The target is a UDP-glycosyltransferases domain-containing protein from Pentapetalae.

Target sequence: MAASLNVPSVLFLTPGAAAVGPLVRSPETETEHLEIMDWLNSKERCSTVFASFGTEYFLSKEETEELALGLELSKVNFLWVVRFPVGQNMKLEEALPKGFLERVGNRGKVVQGWAPQLTILSHWSIGGFVSHCGWSSVMEGLKLGVPIIGMPMHLDQPLNAKLIVDAGVGEEVVRDKNGNVDRHEVAKVVREVVAEKSGQRLRKKAREFSEIMKSNGEKEIDEAVNELLNLCKPITRQDSVEMLY

Starting minibinder: MHDFILLILLFNVAVERHKRHKKNGDTKKAAEDAKDMKAFASKLLSLIYAAVGNDEKKRKRARKLVLDQLKKNL

In silico complex, binder last:
Amino acid sequence: MAASLNVPSVLFLTPGAAAVGPLVRSPETETEHLEIMDWLNSKERCSTVFASFGTEYFLSKEETEELALGLELSKVNFLWVVRFPVGQNMKLEEALPKGFLERVGNRGKVVQGWAPQLTILSHWSIGGFVSHCGWSSVMEGLKLGVPIIGMPMHLDQPLNAKLIVDAGVGEEVVRDKNGNVDRHEVAKVVREVVAEKSGQRLRKKAREFSEIMKSNGEKEIDEAVNELLNLCKPITRQDSVEMLY
Amino acid sequence: MHDFILLILLFNVAVERHKRHKKNGDTKKAAEDAKDMKAFASKLLSLIYAAVGNDEKKRKRARKLVLDQLKKNL
């Protein structure tokens, strides 16, 4: 591997959402964890998508509706973490389309607030990850060999989504011409990635990516990578001050 | 910086895939991997140029580093 560019493993072990802080063991959290795992254990291998959009942004009411109805139309099992802004005490039934939970039944599970994302993504029943494509979430999905279904929103997420598509380890739910999420596009991409024969190559590439990442393990930082990173750092104020003294 | 690290990882995976396909005699897949390596290297340079701006000295150094890695692995 002398010719490959290596990145130190510490950069991969400290992603935001992937690095869930200290294990929090409250009675309520432990109960929710067990319920999620029991639900996942009842599902067939790679039959289920996990949907989560990080902790920094919230889906609009319109985006929530289109995602919900798209997941319903997909007929794929789903586990979806729904979050609300602080100070909004809303029941799931009020935030979701009328009758949605009843129609999907046991095929879908909706969790409010928080879920153990790494544990879920590691579960054998998960075959796709619907994500905003924040860096931490992308790295978690890739490391665990889970194909990414990108729904980018802000910041570097649109670039990350395009990169995972170009690499053949994910697919993007493309917004319509007005920038809106479309339930039919959600359903199409979810089915393609998880269920359809057309997604077999993508699923195989995602697994291969994970295997290559694991086989390369922790390595010393490559001098070329380190130099490239240093070229991109801004000049520090300390260097300027030293010249003045 | 995260998109920079992601591109490096994607390049590294393409390099390893290319090596495996060459070793196995799968020239069609190896050619596909080489195409991916070149595409990711090009995108990596574009990001570095955006970060360093018009600093020609830094641009030349980055180009050399990226192209040397590409040549070593093709």
């Amino acid at each position: 591997m002398a010719a490959s560019l290596n990145v130190p493993s510490v950069l991969f072990l400290t992603p935001g959402a992937a690095a869930v802080g200290p294990l929090v063991r409250s009675p309520e959290t432990e109960t929710e964890h067990l319920e999620i795992m029991d639900w996942l254990n009842s599902k067939e291998r790679c039959s289920t998508v996990f949907a989560s959009f990080g902790t920094e942004y919230f889906l609009s009411k319109e985006e929530t509706e289109e995602l919900a109805l798209g997941l319903e139309l997909s007929k794929v099992n789903f586990l979806w973490v729904v979050r609300f802004p602080v100070g909004q005490n809303m029941k799931l039934e009020e935030a979701l389309p009328k009758g949605f939970l009843e129609r999907v039944g046991n095929r879908g599970k909706v969790v409010q607030g928080w879920a153990p994302q790494l544990t879920i993504l590691s579960h054998w029943s998960i075959g796709g990850f619907v994500s905003h494509c924040g860096w931490s979430s992308v790295m978690e999905g890739l490391k665990l060999g889970v194909p990414i279904i990108g729904m980018p929103m802000h910041l570097d997420q649109p670039l990350n989504a395009k990169l995972i598509v170009d690499a053949g380890v994910g697919e993007e739910v493309v917004r319509d011409k007005n920038g809106n999420v479309d339930r039919h596009e959600v359903a199409k991409v979810v089915r393609e990635v998880v269920a359809e024969k057309s997604g077999q190559r993508l699923r195989k590439k995602a697994r291969e990516f994970s295997e290559i990442m694991k086989s390369n393990g922790e390595k010393e930082i490559d001098e070329a990578v380190n130099e490239l990173l240093n070229l991109c750092k801004p000049i520090t104020r300390q260097d300027s001050v030293e010249m003045l003294y | 910086m995260h998109d920079f690290i992601l591109l490096i990882l994607l390049f590294n995976v393409a390099v390893e895939r290319h090596k495996r396909h060459k070793k196995n005699g799968d020239t069609k897949k190896a050619a596909e991997d080489a195409k991916d390596m070149k595409a990711f290297a090009s995108k990596l340079l574009s990001l570095i140029y955006a970060a360093v701006g018009n600093d020609e000295k830094k641009r030349k150094r980055a180009r050399k580093l990226v192209l040397d890695q590409l040549k070593k692995n093709l």

All structures and binding effects here come from computed models of the complex, and none has been measured.

The first design makes the edit Ile48Glu in the binder's second helix, where isoleucine rests against target Cys232. Predicted affinity decreases relative to the starting binder, which remains the reference, meaning the best design so far. The variant has no reliable pose, but a plausible reason is that a carboxylate is costly to bury against a nonpolar patch.

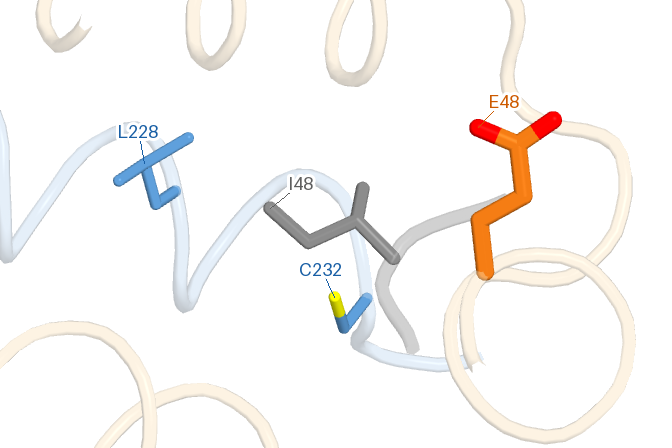
Ile48Glu laid onto the earlier pose beside target Leu228 and Cys232, with the old side chain gray, the new one orange and target residues blue. Dashes in these pictures mark polar contacts in a single prediction; only those that persist from model to model count as bonds in the text.

Next is Leu10Phe in the first helix, where leucine touches target Leu163, Ala167 and Phe209. Predicted affinity is essentially unchanged, so the reference stays. The ring keeps those partners and also reaches target Leu142 and Ile164. Perhaps the cost of fitting a bulkier side chain offsets the extra contact.

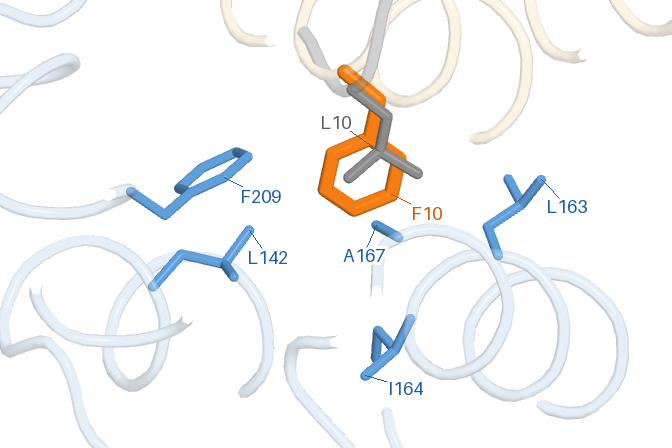
Leu10Phe among target Leu142, Leu163, Ile164, Ala167 and Phe209.

Lys43Leu and Asn73Thr come together. Binder Lys43, in the second helix, forms a salt bridge with target Asp166, while Asn73, in the third, touches target Ala3 and hydrogen bonds to its backbone. Predicted affinity decreases, and neither edit is kept. The modelled placement is too uncertain to show new contacts. Leucine cannot form the salt bridge and threonine may not reach the backbone, so either edit could be responsible.

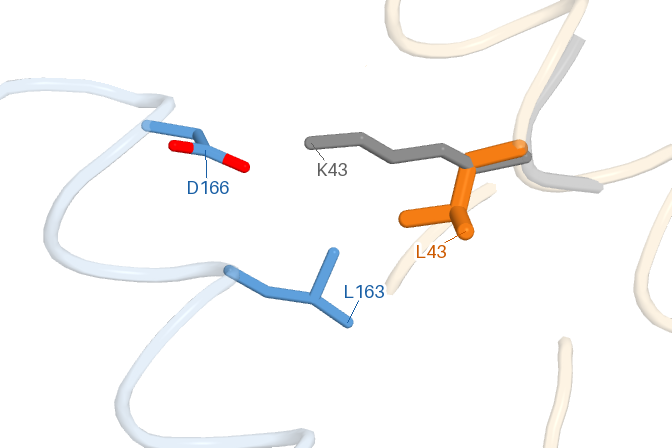
Lys43Leu overlaid on the earlier pose, near target Leu163 and Asp166.

Leu7Ala trims a first-helix side chain that lies against target Leu163. There is little change in predicted affinity, and the reference keeps its leucine. Alanine only grazes Leu163, which suggests that this contact contributes little, perhaps because binder Leu6 and Leu10 also cover that residue.

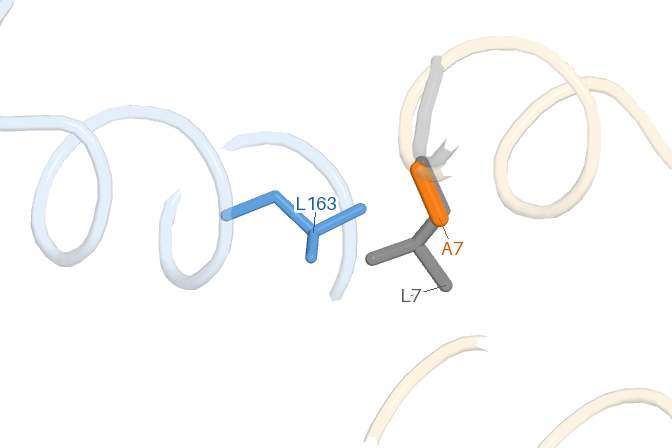
Leu7Ala next to target Leu163.

Leu9Ile alters a first-helix residue that meets target Phe12, Met139 and Phe209. Predicted affinity increases, and this design becomes the reference. Isoleucine touches the same partners, so the contacts alone do not explain the gain. It has the same volume as leucine but branches closer to the backbone, a shape that may fit this hydrophobic site better.

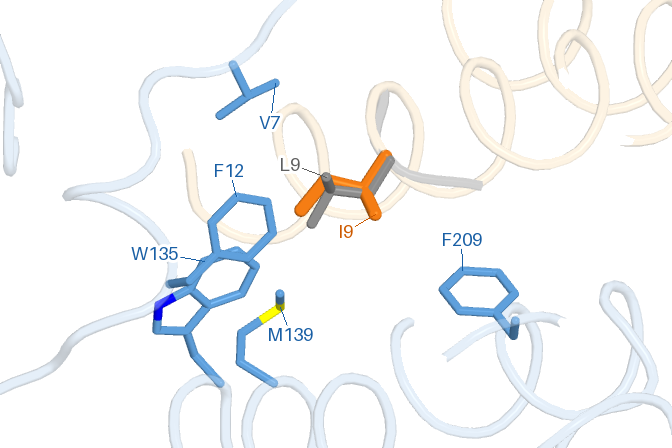
Leu9Ile with target Val7, Phe12, Trp135, Met139 and Phe209.

Phe4Ile replaces an aromatic ring near the start of the first helix, which in the current reference contacts target Cys232. The result is an increase in predicted affinity, so Ile4 is carried forward with Ile9. The new residue still meets Cys232. With no change of partner the cause is unclear, though a smaller aliphatic group may sit more easily against the target helix.

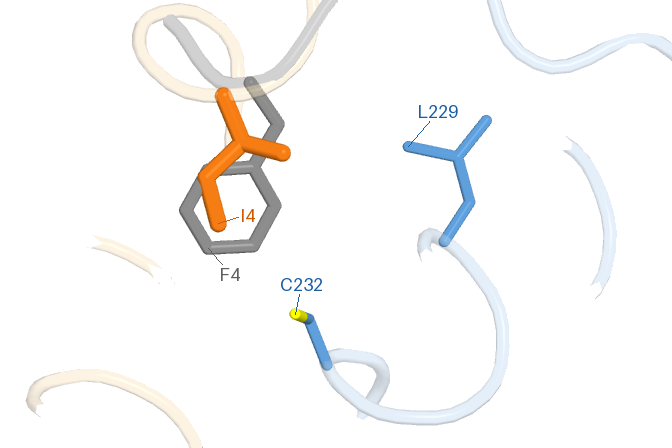
Phe4Ile beside target Leu229 and Cys232.

Ala14Lys puts a long, charged side chain at a first-helix position that has no consistent contact with the target. Predicted affinity decreases sharply, and alanine stays. No dependable pose emerges for this design. Lysine might crowd the edge of the interface or disturb the packing of the binder's own helices, since a residue without target contacts does not necessarily have room around it.

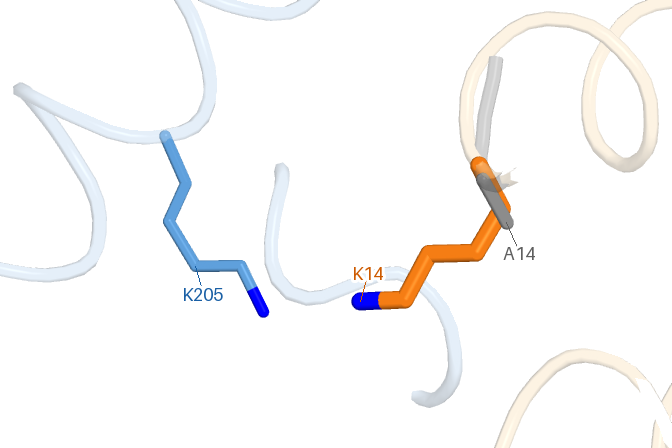
Ala14Lys superimposed on the earlier pose, near target Lys205.

The next design pairs Leu10Ile with Lys58Asn. Binder Leu10 sits against target Leu163, Ala167 and Phe209, and Lys58, in the third helix, leans on target Leu231. Predicted affinity increases, and both edits enter the reference. Each new residue keeps its predecessor's partners. Elsewhere, binder Ile9 and Val13 gain contact with target Met213 and binder Val52 reaches target Leu231, while binder Phe40 leaves target Ala167. The helices may be seating slightly better, although this design alone cannot say which edit is responsible.

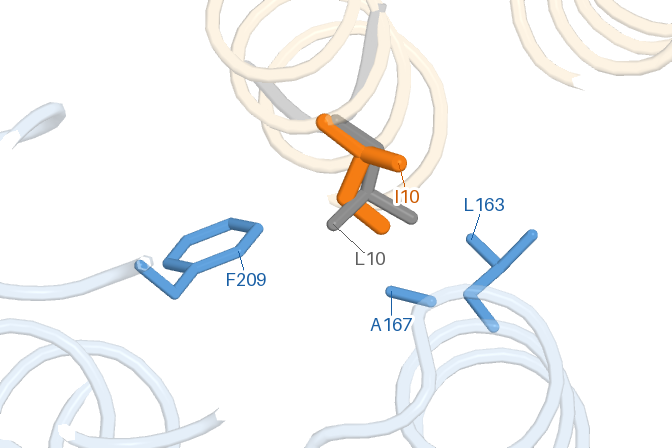
Leu10Ile against target Leu163, Ala167 and Phe209.

Ile10Phe now swaps that isoleucine, with its contacts to target Leu163, Ala167 and Phe209, for a ring. A large decrease in predicted affinity follows, and Ile10 is retained. Phenylalanine again extends to target Leu142 and Ile164, but binder Ile9 and Val13 lose target Met213, and binder Lys29 comes near the like-charged target Lys204. The ring probably undoes the seating of the reference. That would fit its earlier tie with leucine, in a binder that had no Met213 contacts to lose.

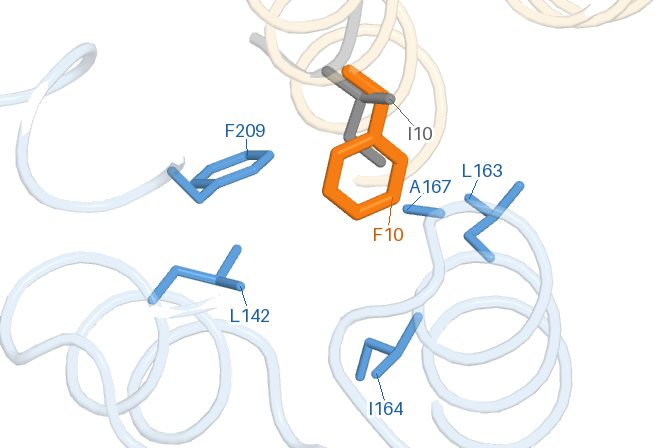
Ile10Phe surrounded by target Leu142, Leu163, Ile164, Ala167 and Phe209.

Another design combines Ile10Phe with Phe40Val. Binder Ile10 occupies the hydrophobic patch just described, and Phe40, in the second helix, lies against target Asp166. Predicted affinity decreases steeply, leaving the reference as it is. The binder adopts a different pose, with Phe10 on target Trp135, Val138 and Leu163, and Val40 only brushing target Leu159 and Leu163. Adding bulk at one position apparently does not make up for removing it at the other.

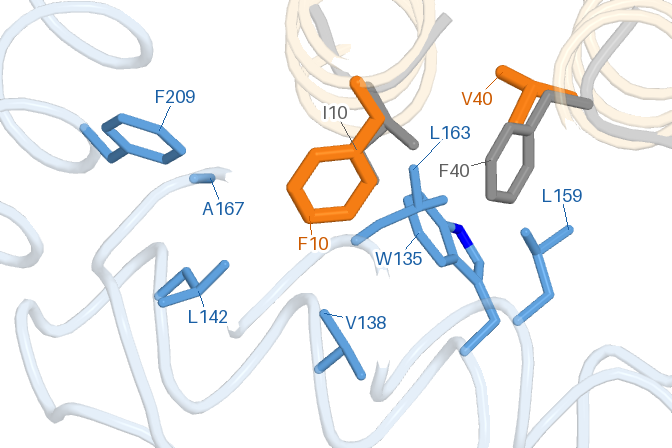
Ile10Phe and Phe40Val, with the old binder laid onto the new pose, among target residues including Trp135, Val138, Leu159 and Leu163.

Asn58Lys restores the original third-helix residue where asparagine touches target Leu231. Predicted affinity holds about level, and the reference keeps Asn58. Lysine contacts Leu231 too, although binder Val13 loses target Met213. This separates the earlier pair of edits: because position 58 makes little difference, Leu10Ile most likely supplies that gain.

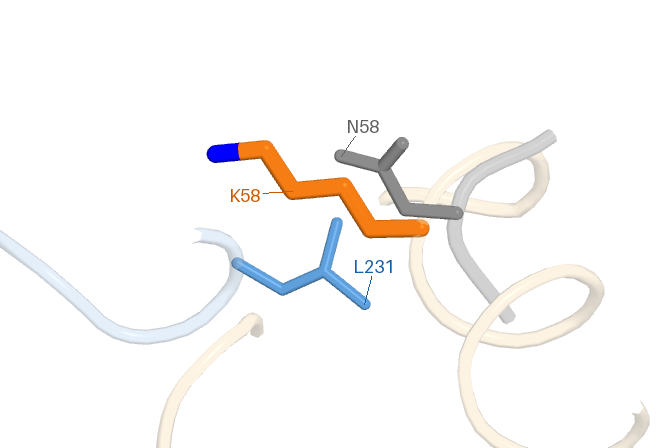
Asn58Lys alongside target Leu231.

His2Tyr and Val13Leu both enlarge first-helix residues. The histidine rests on target Trp135, and the valine on target Phe209, Ile212 and Met213. Together they decrease predicted affinity by a wide margin, and both are dropped. Tyr2 keeps Trp135, adds target Pro8 and hydrogen bonds to the backbone of target Asn6, while Leu13 adds target Ile221. However, binder Ile9 trades target Phe209 and Met213 for Ile221, and binder Glu16 approaches the like-charged target Glu220. The extra bulk may push the helix out of place, but neither edit can be singled out.

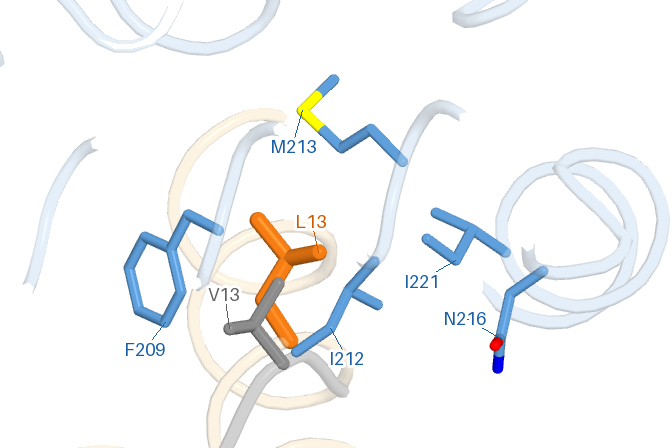
Val13Leu with target Phe209, Ile212, Met213, Asn216 and Ile221.

Ala14Lys returns on the current reference, where the alanine still has no regular partner on the target. Predicted affinity decreases, though less severely than before, and the edit is not kept. This time lysine hydrogen bonds to the backbone of target Ala167, and binder Arg17 forms a salt bridge with target Glu208, while binder Met1 loses target Leu229. These changes do not readily explain the decrease. Stripping water from the lysine's charge may cost more than its hydrogen bond returns.

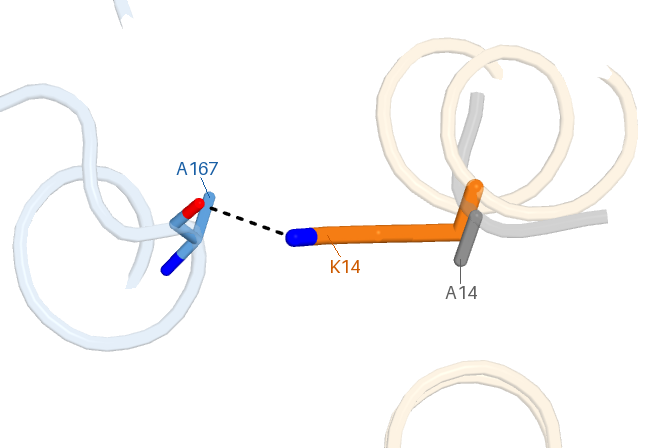
Ala14Lys beside target Ala167.

Ile9Leu is then paired with Ala14Lys. In the reference, Ile9 touches target Met139, Phe209 and Met213, and Ala14 makes no lasting contact. Here predicted affinity decreases greatly, so the reference stands. Leu9 keeps those partners and adds target Val7, while Lys14 only skims target Asp166. Binder Val13 loses target Met213, and binder Phe40 loses target Asp166. The drop exceeds that for Ala14Lys alone on this reference, consistent with the earlier preference for isoleucine at position 9.

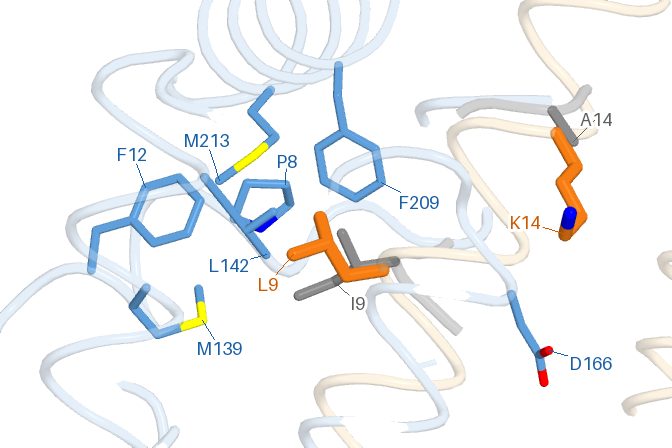
Ile9Leu and Ala14Lys with target residues including Met139, Asp166, Phe209 and Met213.

Phe40Val, on its own, removes the second-helix ring that lies against target Asp166. Predicted affinity shows a large decrease, and Phe40 stays. Valine has no persistent contact with the target, and the first helix is affected as well: binder Leu6, Ile10 and Arg17 lose target Asn160, Leu163 and Glu208, respectively, although Leu6 gains target Trp135. The ring may therefore brace the main binding helix, a bigger role than its direct contact suggests.

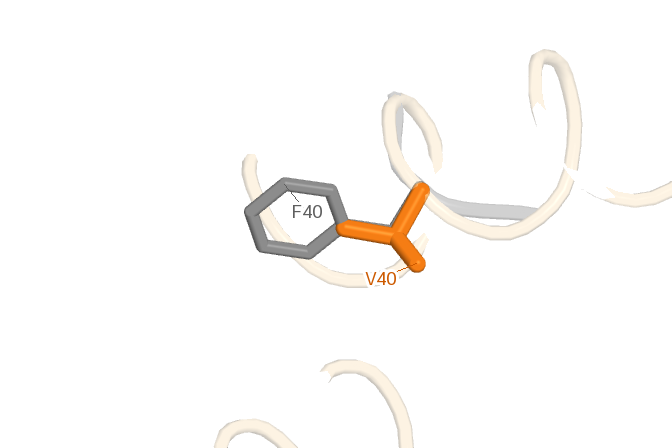
Phe40Val with the old binder laid onto the new pose and no target residue close enough to draw.

Ile9Tyr and Ile10Leu change neighbours in the first helix. Binder Ile9 contacts target Met139, Phe209 and Met213, and binder Ile10 contacts target Leu163, Ala167 and Phe209. Predicted affinity decreases strongly, and neither edit is adopted. Leu10 keeps the same partners, whereas Tyr9 gives up Phe209, reaches target Ile221 and Val225, and hydrogen bonds to target Asp222. Binder Asp36 gains a salt bridge with target Lys205, but binder Arg17 and Lys29 move close to the like charges of target Lys205 and Lys204. Tyrosine may be too large for the site, though returning to leucine at position 10 probably costs something too.

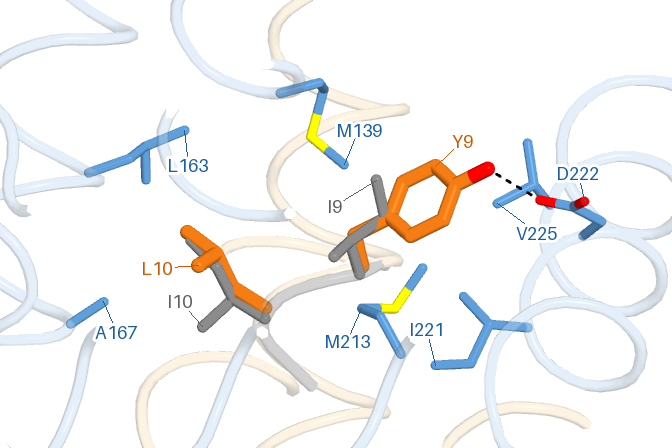
Ile9Tyr and Ile10Leu among target Met139, Leu163, Ala167, Met213, Ile221, Asp222 and Val225.

The best design overall carries Phe4Ile, Leu9Ile, Leu10Ile and Lys58Asn. Its interface is modelled with confidence, and its predicted affinity is far higher than that of the starting binder.

Final sequence: MHDIILLIIIFNVAVERHKRHKKNGDTKKAAEDAKDMKAFASKLLSLIYAAVGNDEKNRKRARKLVLDQLKKNL

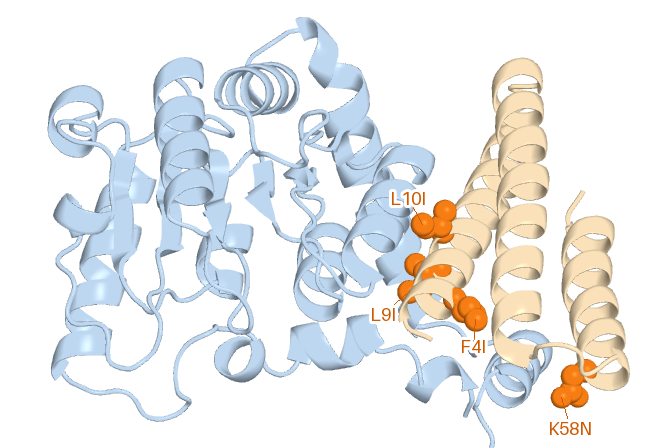
The whole final complex, with the target pale blue, the binder pale orange and the side chains that differ from the start as orange spheres.

For this target, the predictions favor a hydrophobic first helix whose side chains are chosen for shape. Isoleucine is the preferred residue among those tried at binder position 9, facing target Met139, Phe209 and Met213, and at position 10, facing target Leu163, Ala167 and Phe209. It also does better than phenylalanine at position 4, beside target Cys232. In the second helix, the models favor a large aromatic residue at position 40 and a nonpolar one at 48. Binder His2, Val13, Asn73 and Lys43, with its salt bridge to target Asp166, are sensible to keep, though the evidence comes only from paired edits. Positions 7 and 58 tolerate the alternatives tried.

The predictions weigh against lysine in place of the small Ala14, glutamate at 48, valine at 40 and, less certainly, added bulk around positions 9 and 13. Phenylalanine at 10 is at best neutral. A larger side chain can reach more of this target and still lower predicted affinity, so judge each edit by how the rest of the helix sits as well as by what the new residue touches.